User: How does this minibinder sit on its target, a family 18 glycosyl hydrolase from unclassified Candidatus Frackibacter?

Target: MGYDYHWCGGSPGPIAPIYWLEDVIKYSLLEIPKEKLILGLPTYGYDWELESNNFAQALSYSEIMKLLSKYDVDYYWDEEAATSYFKYQSVEEEHIVWFENLKSIKKKLDLIRKYELGGVVFWRLGLEDERIWTEIEKGL

Starting design: MKIVRVEDLSVVVDSEDDVDVEVKKLSENEYQSTFKYKGEARILILSSNAKRKLLSVEVNGAPGEISKEDDGTFYFSFKGESPVTVTARVQ

Here is the predicted structure of the unmutated complex.
Amino acid sequence: MGYDYHWCGGSPGPIAPIYWLEDVIKYSLLEIPKEKLILGLPTYGYDWELESNNFAQALSYSEIMKLLSKYDVDYYWDEEAATSYFKYQSVEEEHIVWFENLKSIKKKLDLIRKYELGGVVFWRLGLEDERIWTEIEKGL
Amino acid sequence: MKIVRVEDLSVVVDSEDDVDVEVKKLSENEYQSTFKYKGEARILILSSNAKRKLLSVEVNGAPGEISKEDDGTFYFSFKGESPVTVTARVQ
């Protein structure tokens, strides 16, 4: 499964960076025929409090869009990880949010095409940027 | 990603394509956003206001669908020919 590289109880960072997904694929292909390999991708994000040691809160794409609308944020695209993130200041402290959207998912789906994998599974339905389904309909 | 804020309205555009966004306050309760882009863009439009609730949106003069959110925000995406004008009414 290709998610939780940076998990809710760990340090902030991309949940499924593309370079790590590629390493997981290459390792798995040593033992699994490509047509049988199904890549698992996250559709959610994590919201970390930067000063406290609390677990990050898992957020759906729609909840993340609410944060972007409510706060004055600095949005970033991490080119190496192919993952979006931003920072915002709540009343209590600064937060960092790493999340998946159409842009990030499309780039990670390219790994399926590159390695001719058997398919993809998402964790999970209801959390996602709904535009990913149009991309899936175009074919893998 | 583009974020444009005008007083009580925030507009967030998460699009692969470059989108030209202009937001105007038309009245105390009404905002108009114009989106210009090439090709087929899907645009998420969010309204945020700590003190105001989104009542309705119109897309090119026709009623738009508002997601079922109760905190004064909405999510809206569309695919269509540019330009697109969205009129948002707030309470």
């Amino acid at each position: 499964m290709g998610y939780d590289y940076h998990w809710c109880g760990g340090s902030p960072g991309p949940i499924a960076p593309i370079y790590w997904l590629e390493d997981v694929i290459k390792y798995s292909l040593l033992e699994i025929p490509k047509e049988k390999l199904i890549l698992g991708l996250p559709t959610y994000g994590y919201d970390w409090e930067l000063e406290s040691n609390n677990f990050a809160q898992a957020l759906s794409y729609s909840e993340i869009m609410k944060l972007l609308s409510k706060y004055d944020v600095d949005y970033y695209w991490d080119e190496e990880a192919a993952t979006s993130y931003f920072k915002y200041q709540s009343v209590e402290e600064e937060h960092i949010v790493w999340f998946e959207n159409l842009k990030s998912i499309k780039k990670k789906l390219d790994l399926i095409r590159k390695y001719e994998l058997g398919g993809v599974v998402f964790w999970r339905l209801g959390l996602e940027d709904e535009r990913i389904w149009t991309e899936i309909e175009k074919g893998l | 990603m583009k974020i444009v804020r005008v007083e009580d309205l925030s507009v967030v555009v998460d699009s692969e394509d470059d989108v030209d966004v202009e937001v105007k306050k038309l009245s105390e309760n009404e905002y108009q956003s114009t989106f210009k882009y090439k090709g087929e863009a899907r645009i998420l439009i969010l309204s945020s206001n700590a003190k105001r609730k989104l009542l309705s949106v119109e897309v090119n003069g026709a009623p738009g669908e508002i997601s079922k959110e109760d905190d004064g925000t909405f999510y809206f995406s569309f695919k269509g020919e540019s330009p697109v004008t969205v009129t948002a009414r707030v309470q």

Model: Its strands lie against the target's helical stretch from Tyr61 to Lys70, with further contacts around Lys106 and Arg131. All structures and outcomes here are computed predictions, not measurements.

User: What about histidine in place of the binder's Ser77, which grazes the target's Glu130?

Model: The calculation disfavors it, and no reliable pose emerges. The rigid ring may fit poorly there.

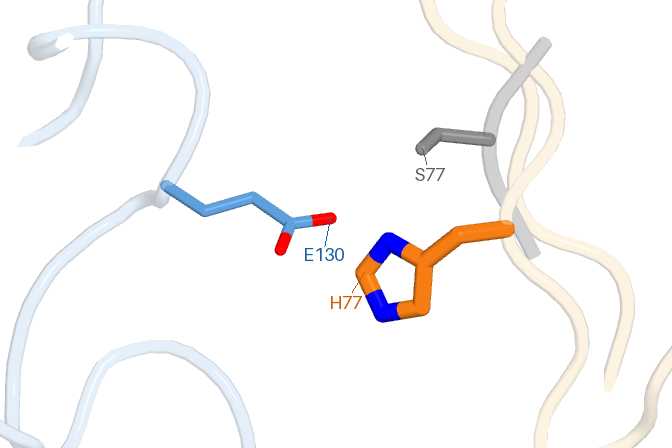
Histidine in place of Ser77 near Glu130, overlaid on the parent's pose, with the old side chain gray, the new orange and target residues blue. Throughout, dashed lines are the polar contacts of just the one model drawn; the description keeps to bonds found in a majority of the models.

User: Binder Met1 rests on target Leu68 and Tyr75. What about tryptophan?

Model: That is strongly disfavored, leaving the pose uncertain. This patch may need methionine's slender, flexible chain.

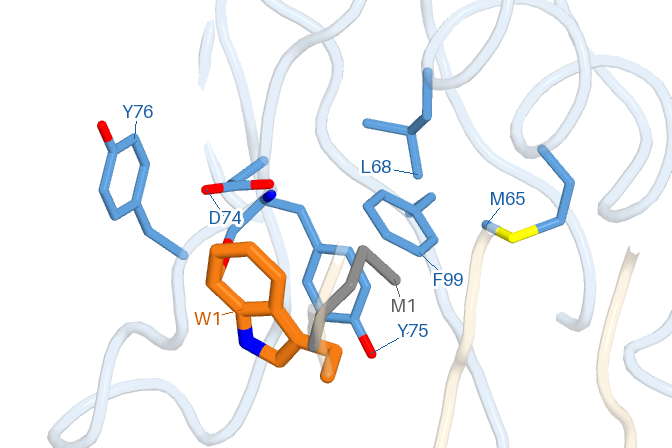
Tryptophan in place of Met1, near target Leu68, Tyr75 and Phe99.

User: Binder Asp14 hydrogen-bonds to target Tyr61 and Asn101 and forms a salt bridge with Arg131, despite nearby Asp129. And methionine there?

Model: The calculation strongly disfavors it and finds no dependable pose. Methionine cannot replace the carboxylate's bonds, which probably anchor the binder.

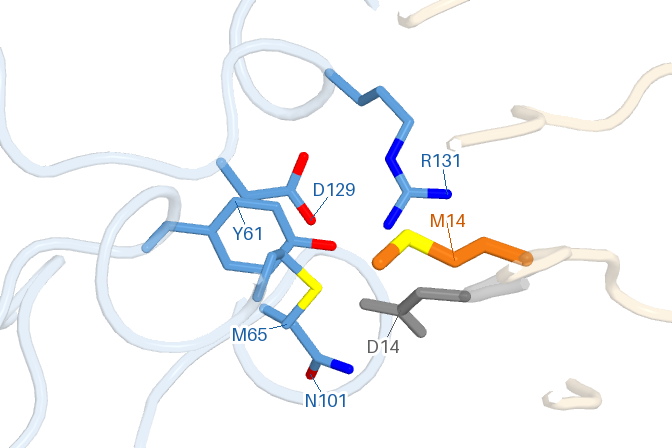
Methionine in place of Asp14, overlaid on the parent's pose near target Tyr61, Asn101 and Arg131.

User: Binder Glu16 touches target Leu102 and pairs with Lys106. How does aspartate fare?

Model: It is disfavored. The Leu102 contact and salt bridge survive, and binder Glu40 gains contact with target Arg131, so the contacts don't explain the decline.

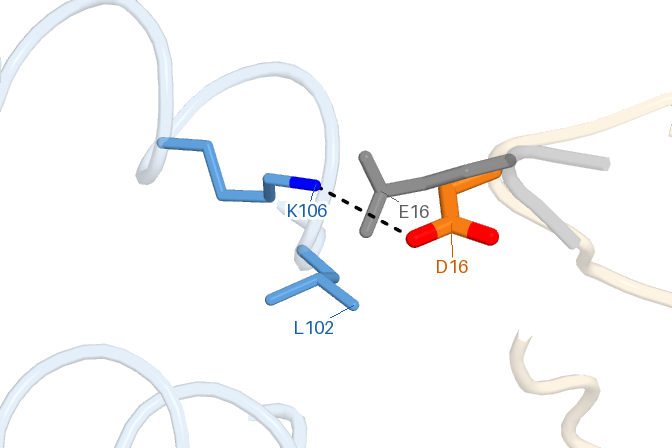
Aspartate in place of Glu16, with target Leu102 and Lys106.

User: And leucine in place of binder Ser77, at the fringe of target Glu130?

Model: The calculation is indifferent, so serine stays. Leucine lies against target Glu130 and Arg131, but a greasy group on charged residues probably gains little.

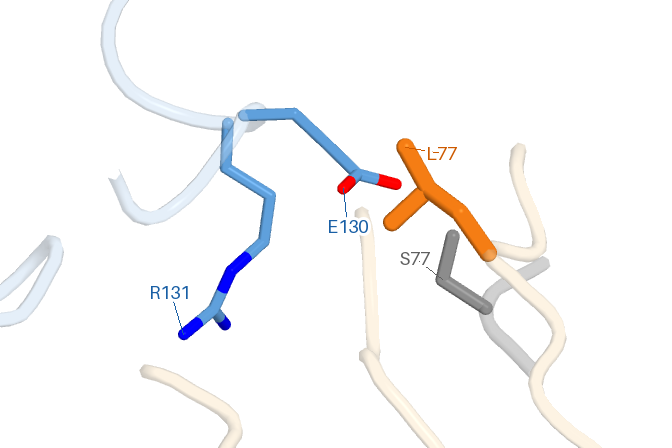
Leucine in place of Ser77, with target Glu130 and Arg131.

User: Binder Ile3 brushes target Leu68 and Val73. What does tyrosine do?

Model: This variant is heavily disfavored and has no trustworthy pose. The ring may be too large.

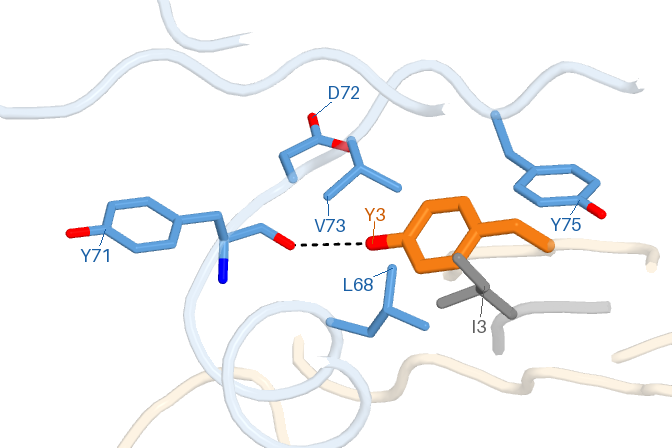
Tyrosine in place of Ile3, near target Leu68, Tyr71 and Val73.

User: What about phenylalanine in place of binder Arg42, which lies against target Arg131?

Model: The calculation favors it, and it joins the parent sequence. The ring only skims Arg131, which binder Ile43 now touches, while binder Leu44 and Leu46 lose contacts. Removing a positive charge beside another may be what helps.

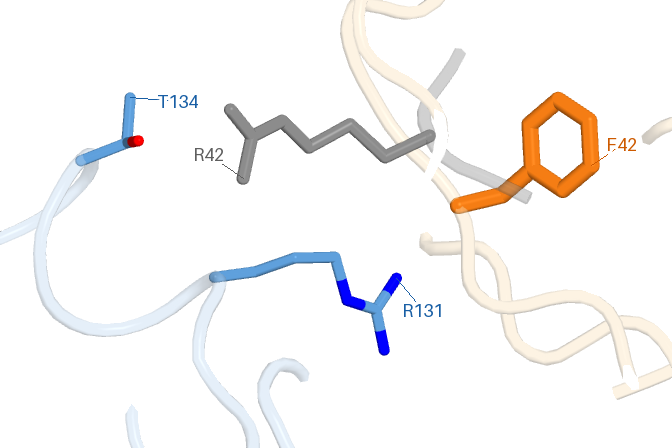
Phenylalanine in place of Arg42, with target Arg131 and Thr134.

User: Binder Ser10 hydrogen-bonds to the backbone of target Ser69. What about isoleucine?

Model: That mutation is disfavored. Isoleucine touches Ser69 but cannot make the bond, and several other contacts disappear, suggesting that the small hydroxyl helps seat the strand.

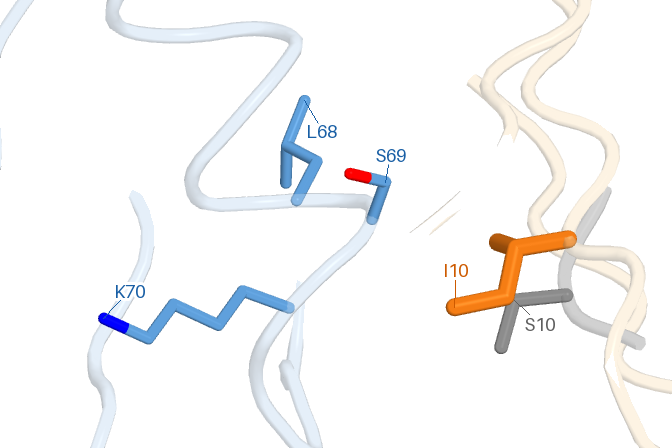
Isoleucine in place of Ser10, with target Leu68, Ser69 and Lys70.

User: Binder Glu69 now scarcely reaches target Lys66. What happens with aspartate?

Model: It is favored and carried forward. Aspartate forms a salt bridge with Lys66, and the pose shifts: binder Phe42 meets target Tyr61 and Met65, while binder Arg5 releases target Asp72 and Val73. The shorter acid may draw the binder into a better fit.

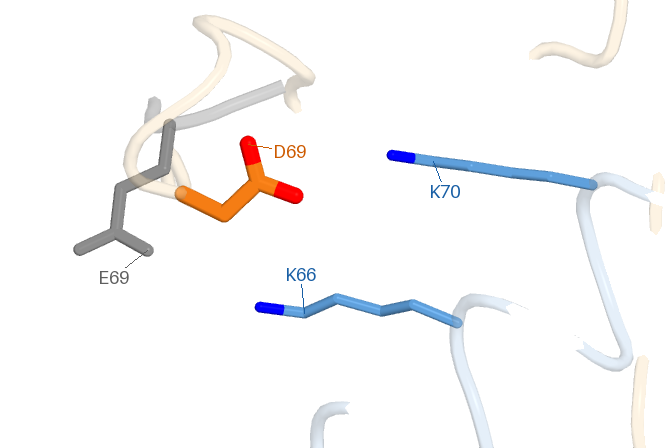
Aspartate in place of Glu69, with target Lys66 and Lys70.

User: Binder Ile3 now sits against target Leu68. And phenylalanine there?

Model: The calculation strongly disfavors it. The ring meets target Ser69 instead, and binder Arg5 loses hydrogen bonds to the backbone of target Leu68 and Tyr71. As with tyrosine, bulk is the likely problem.

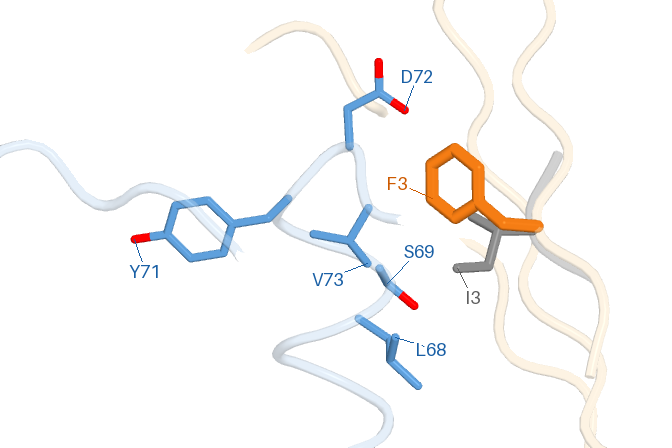
Phenylalanine in place of Ile3, near target Leu68, Ser69 and Tyr71.

User: What about glutamine in place of binder Met1, now touching target Met65, Leu68 and Tyr75?

Model: It is heavily disfavored, with no credible pose. Glutamine is similar in size but polar, so this patch seems to need hydrophobicity as well as a slim shape.

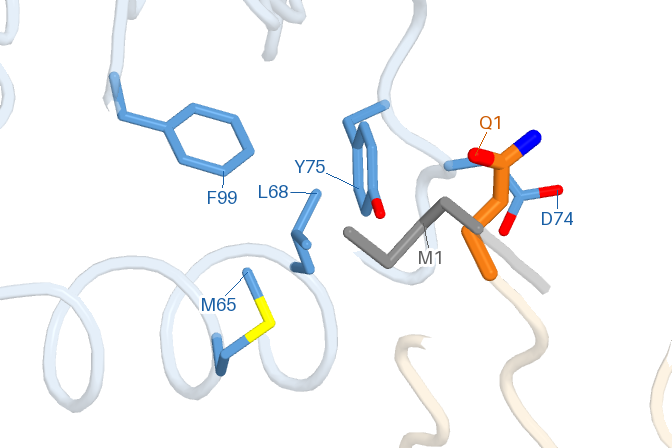
Glutamine in place of Met1, near target Met65, Leu68 and Tyr75.

User: And threonine in place of binder Ile3, against target Leu68?

Model: The calculation has no preference, and isoleucine stays. Threonine keeps that contact, while binder Met1 gains target Phe99 and binder Lys79 loses its salt bridge to Glu130. Compactness apparently matters more than greasiness here.

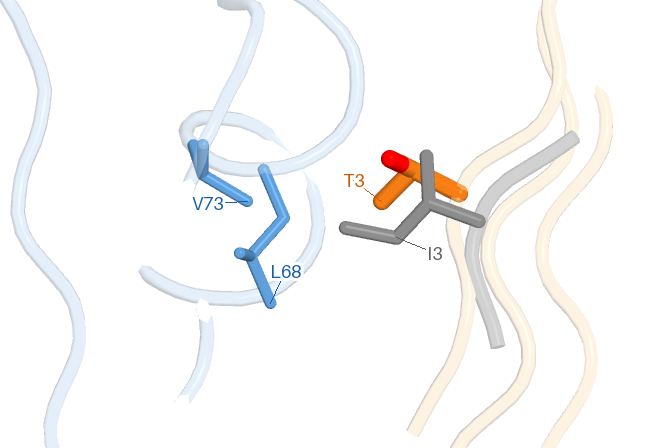
Threonine in place of Ile3, with target Leu68 and Val73.

User: How about histidine in place of binder Glu16, the partner of target Leu102 and Lys106?

Model: That is strongly disfavored. Histidine touches Lys106 but loses Leu102 and the salt bridge. Given aspartate's smaller decline, both charge and reach probably count.

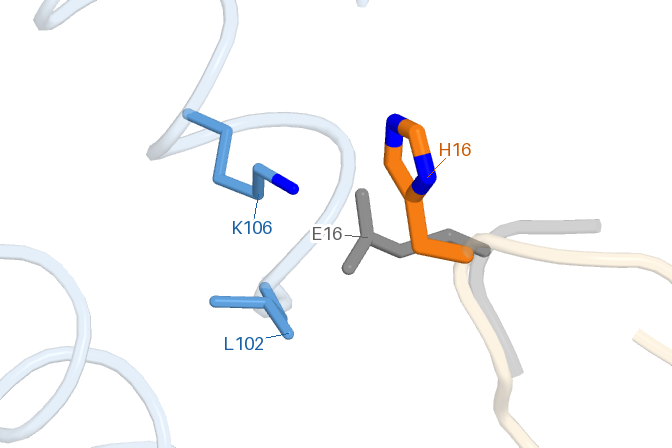
Histidine in place of Glu16, with target Leu102 and Lys106.

User: And methionine in place of binder Ser10, with its bond to target Ser69's backbone?

Model: The calculation disfavors it sharply, and the pose is unreliable. Like isoleucine, methionine adds bulk and removes the hydroxyl, and either could hurt.

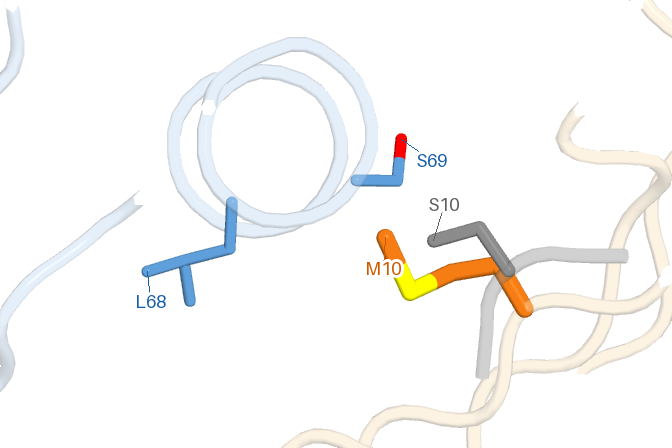
Methionine in place of Ser10, near target Leu68 and Ser69.

User: Binder Arg5 hydrogen-bonds to the backbone of target Leu68, Ser69 and Tyr71. What does lysine do?

Model: Lysine is favored and enters the parent sequence. It keeps only the bonds to Ser69 and Tyr71, so the contacts don't account for the gain. Its compact amine may suit the exposed carbonyls at the helix end.

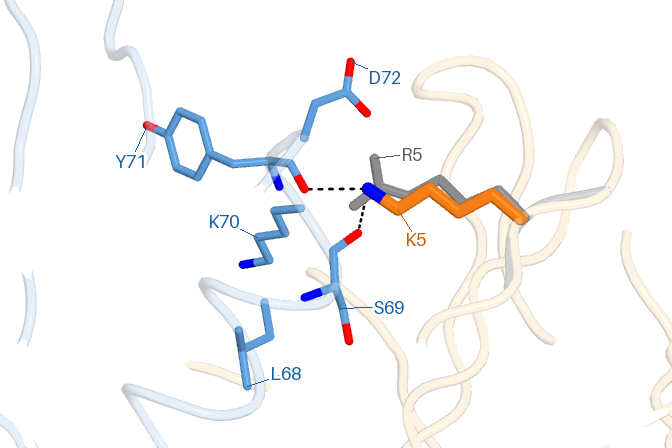
Lysine in place of Arg5, with target Leu68, Ser69 and Tyr71.

User: What about arginine in place of binder Leu46, which rests on target Ser69 and Lys70?

Model: The calculation favors it, so it is kept. Arginine retains both contacts and adds a hydrogen bond to Ser69, although binder Asp69 loses a salt bridge to Lys70. A long chain with a polar tip plausibly suits this polar surface.

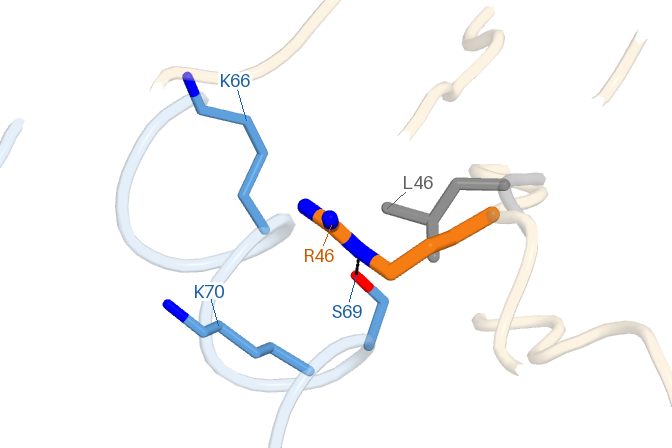
Arginine in place of Leu46, with target Lys66, Ser69 and Lys70.

User: Which design comes out best?

Model: The one combining Lys5, Phe42, Arg46 and Asp69. It is strongly favored over the start, and its interface is confidently predicted, though real binding is unknown.

Final design: MKIVKVEDLSVVVDSEDDVDVEVKKLSENEYQSTFKYKGEAFILIRSSNAKRKLLSVEVNGAPGEISKDDDGTFYFSFKGESPVTVTARVQ

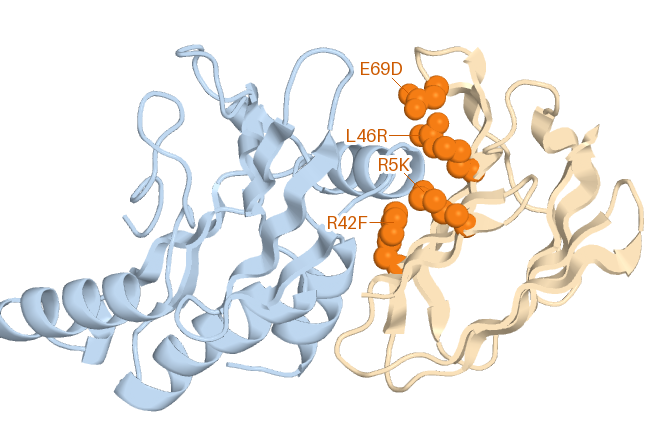
The final complex, with the target pale blue, the binder pale orange and the changed side chains as orange spheres.

User: So what does this target want from a binder?

Model: The predictions favor a slim hydrophobic Met1 on the target's Met65, Leu68 and Tyr75, with a compact residue at binder position 3. Around the target's Ser69, they favor hydrogen-bond donors: the binder's Lys5, Ser10 and Arg46. Acids suit the target's positive charges, with binder Asp14 at Arg131, Glu16 at Lys106 and Asp69 at Lys66. Binder position 42 does better with phenylalanine, against target Tyr61 and Met65, than with arginine beside Arg131.

They disfavor rings at binder positions 1, 3 and 77, a polar amide at 1, larger hydrophobic residues at 10, losing the acid at 14 or 16, and shortening it at 16.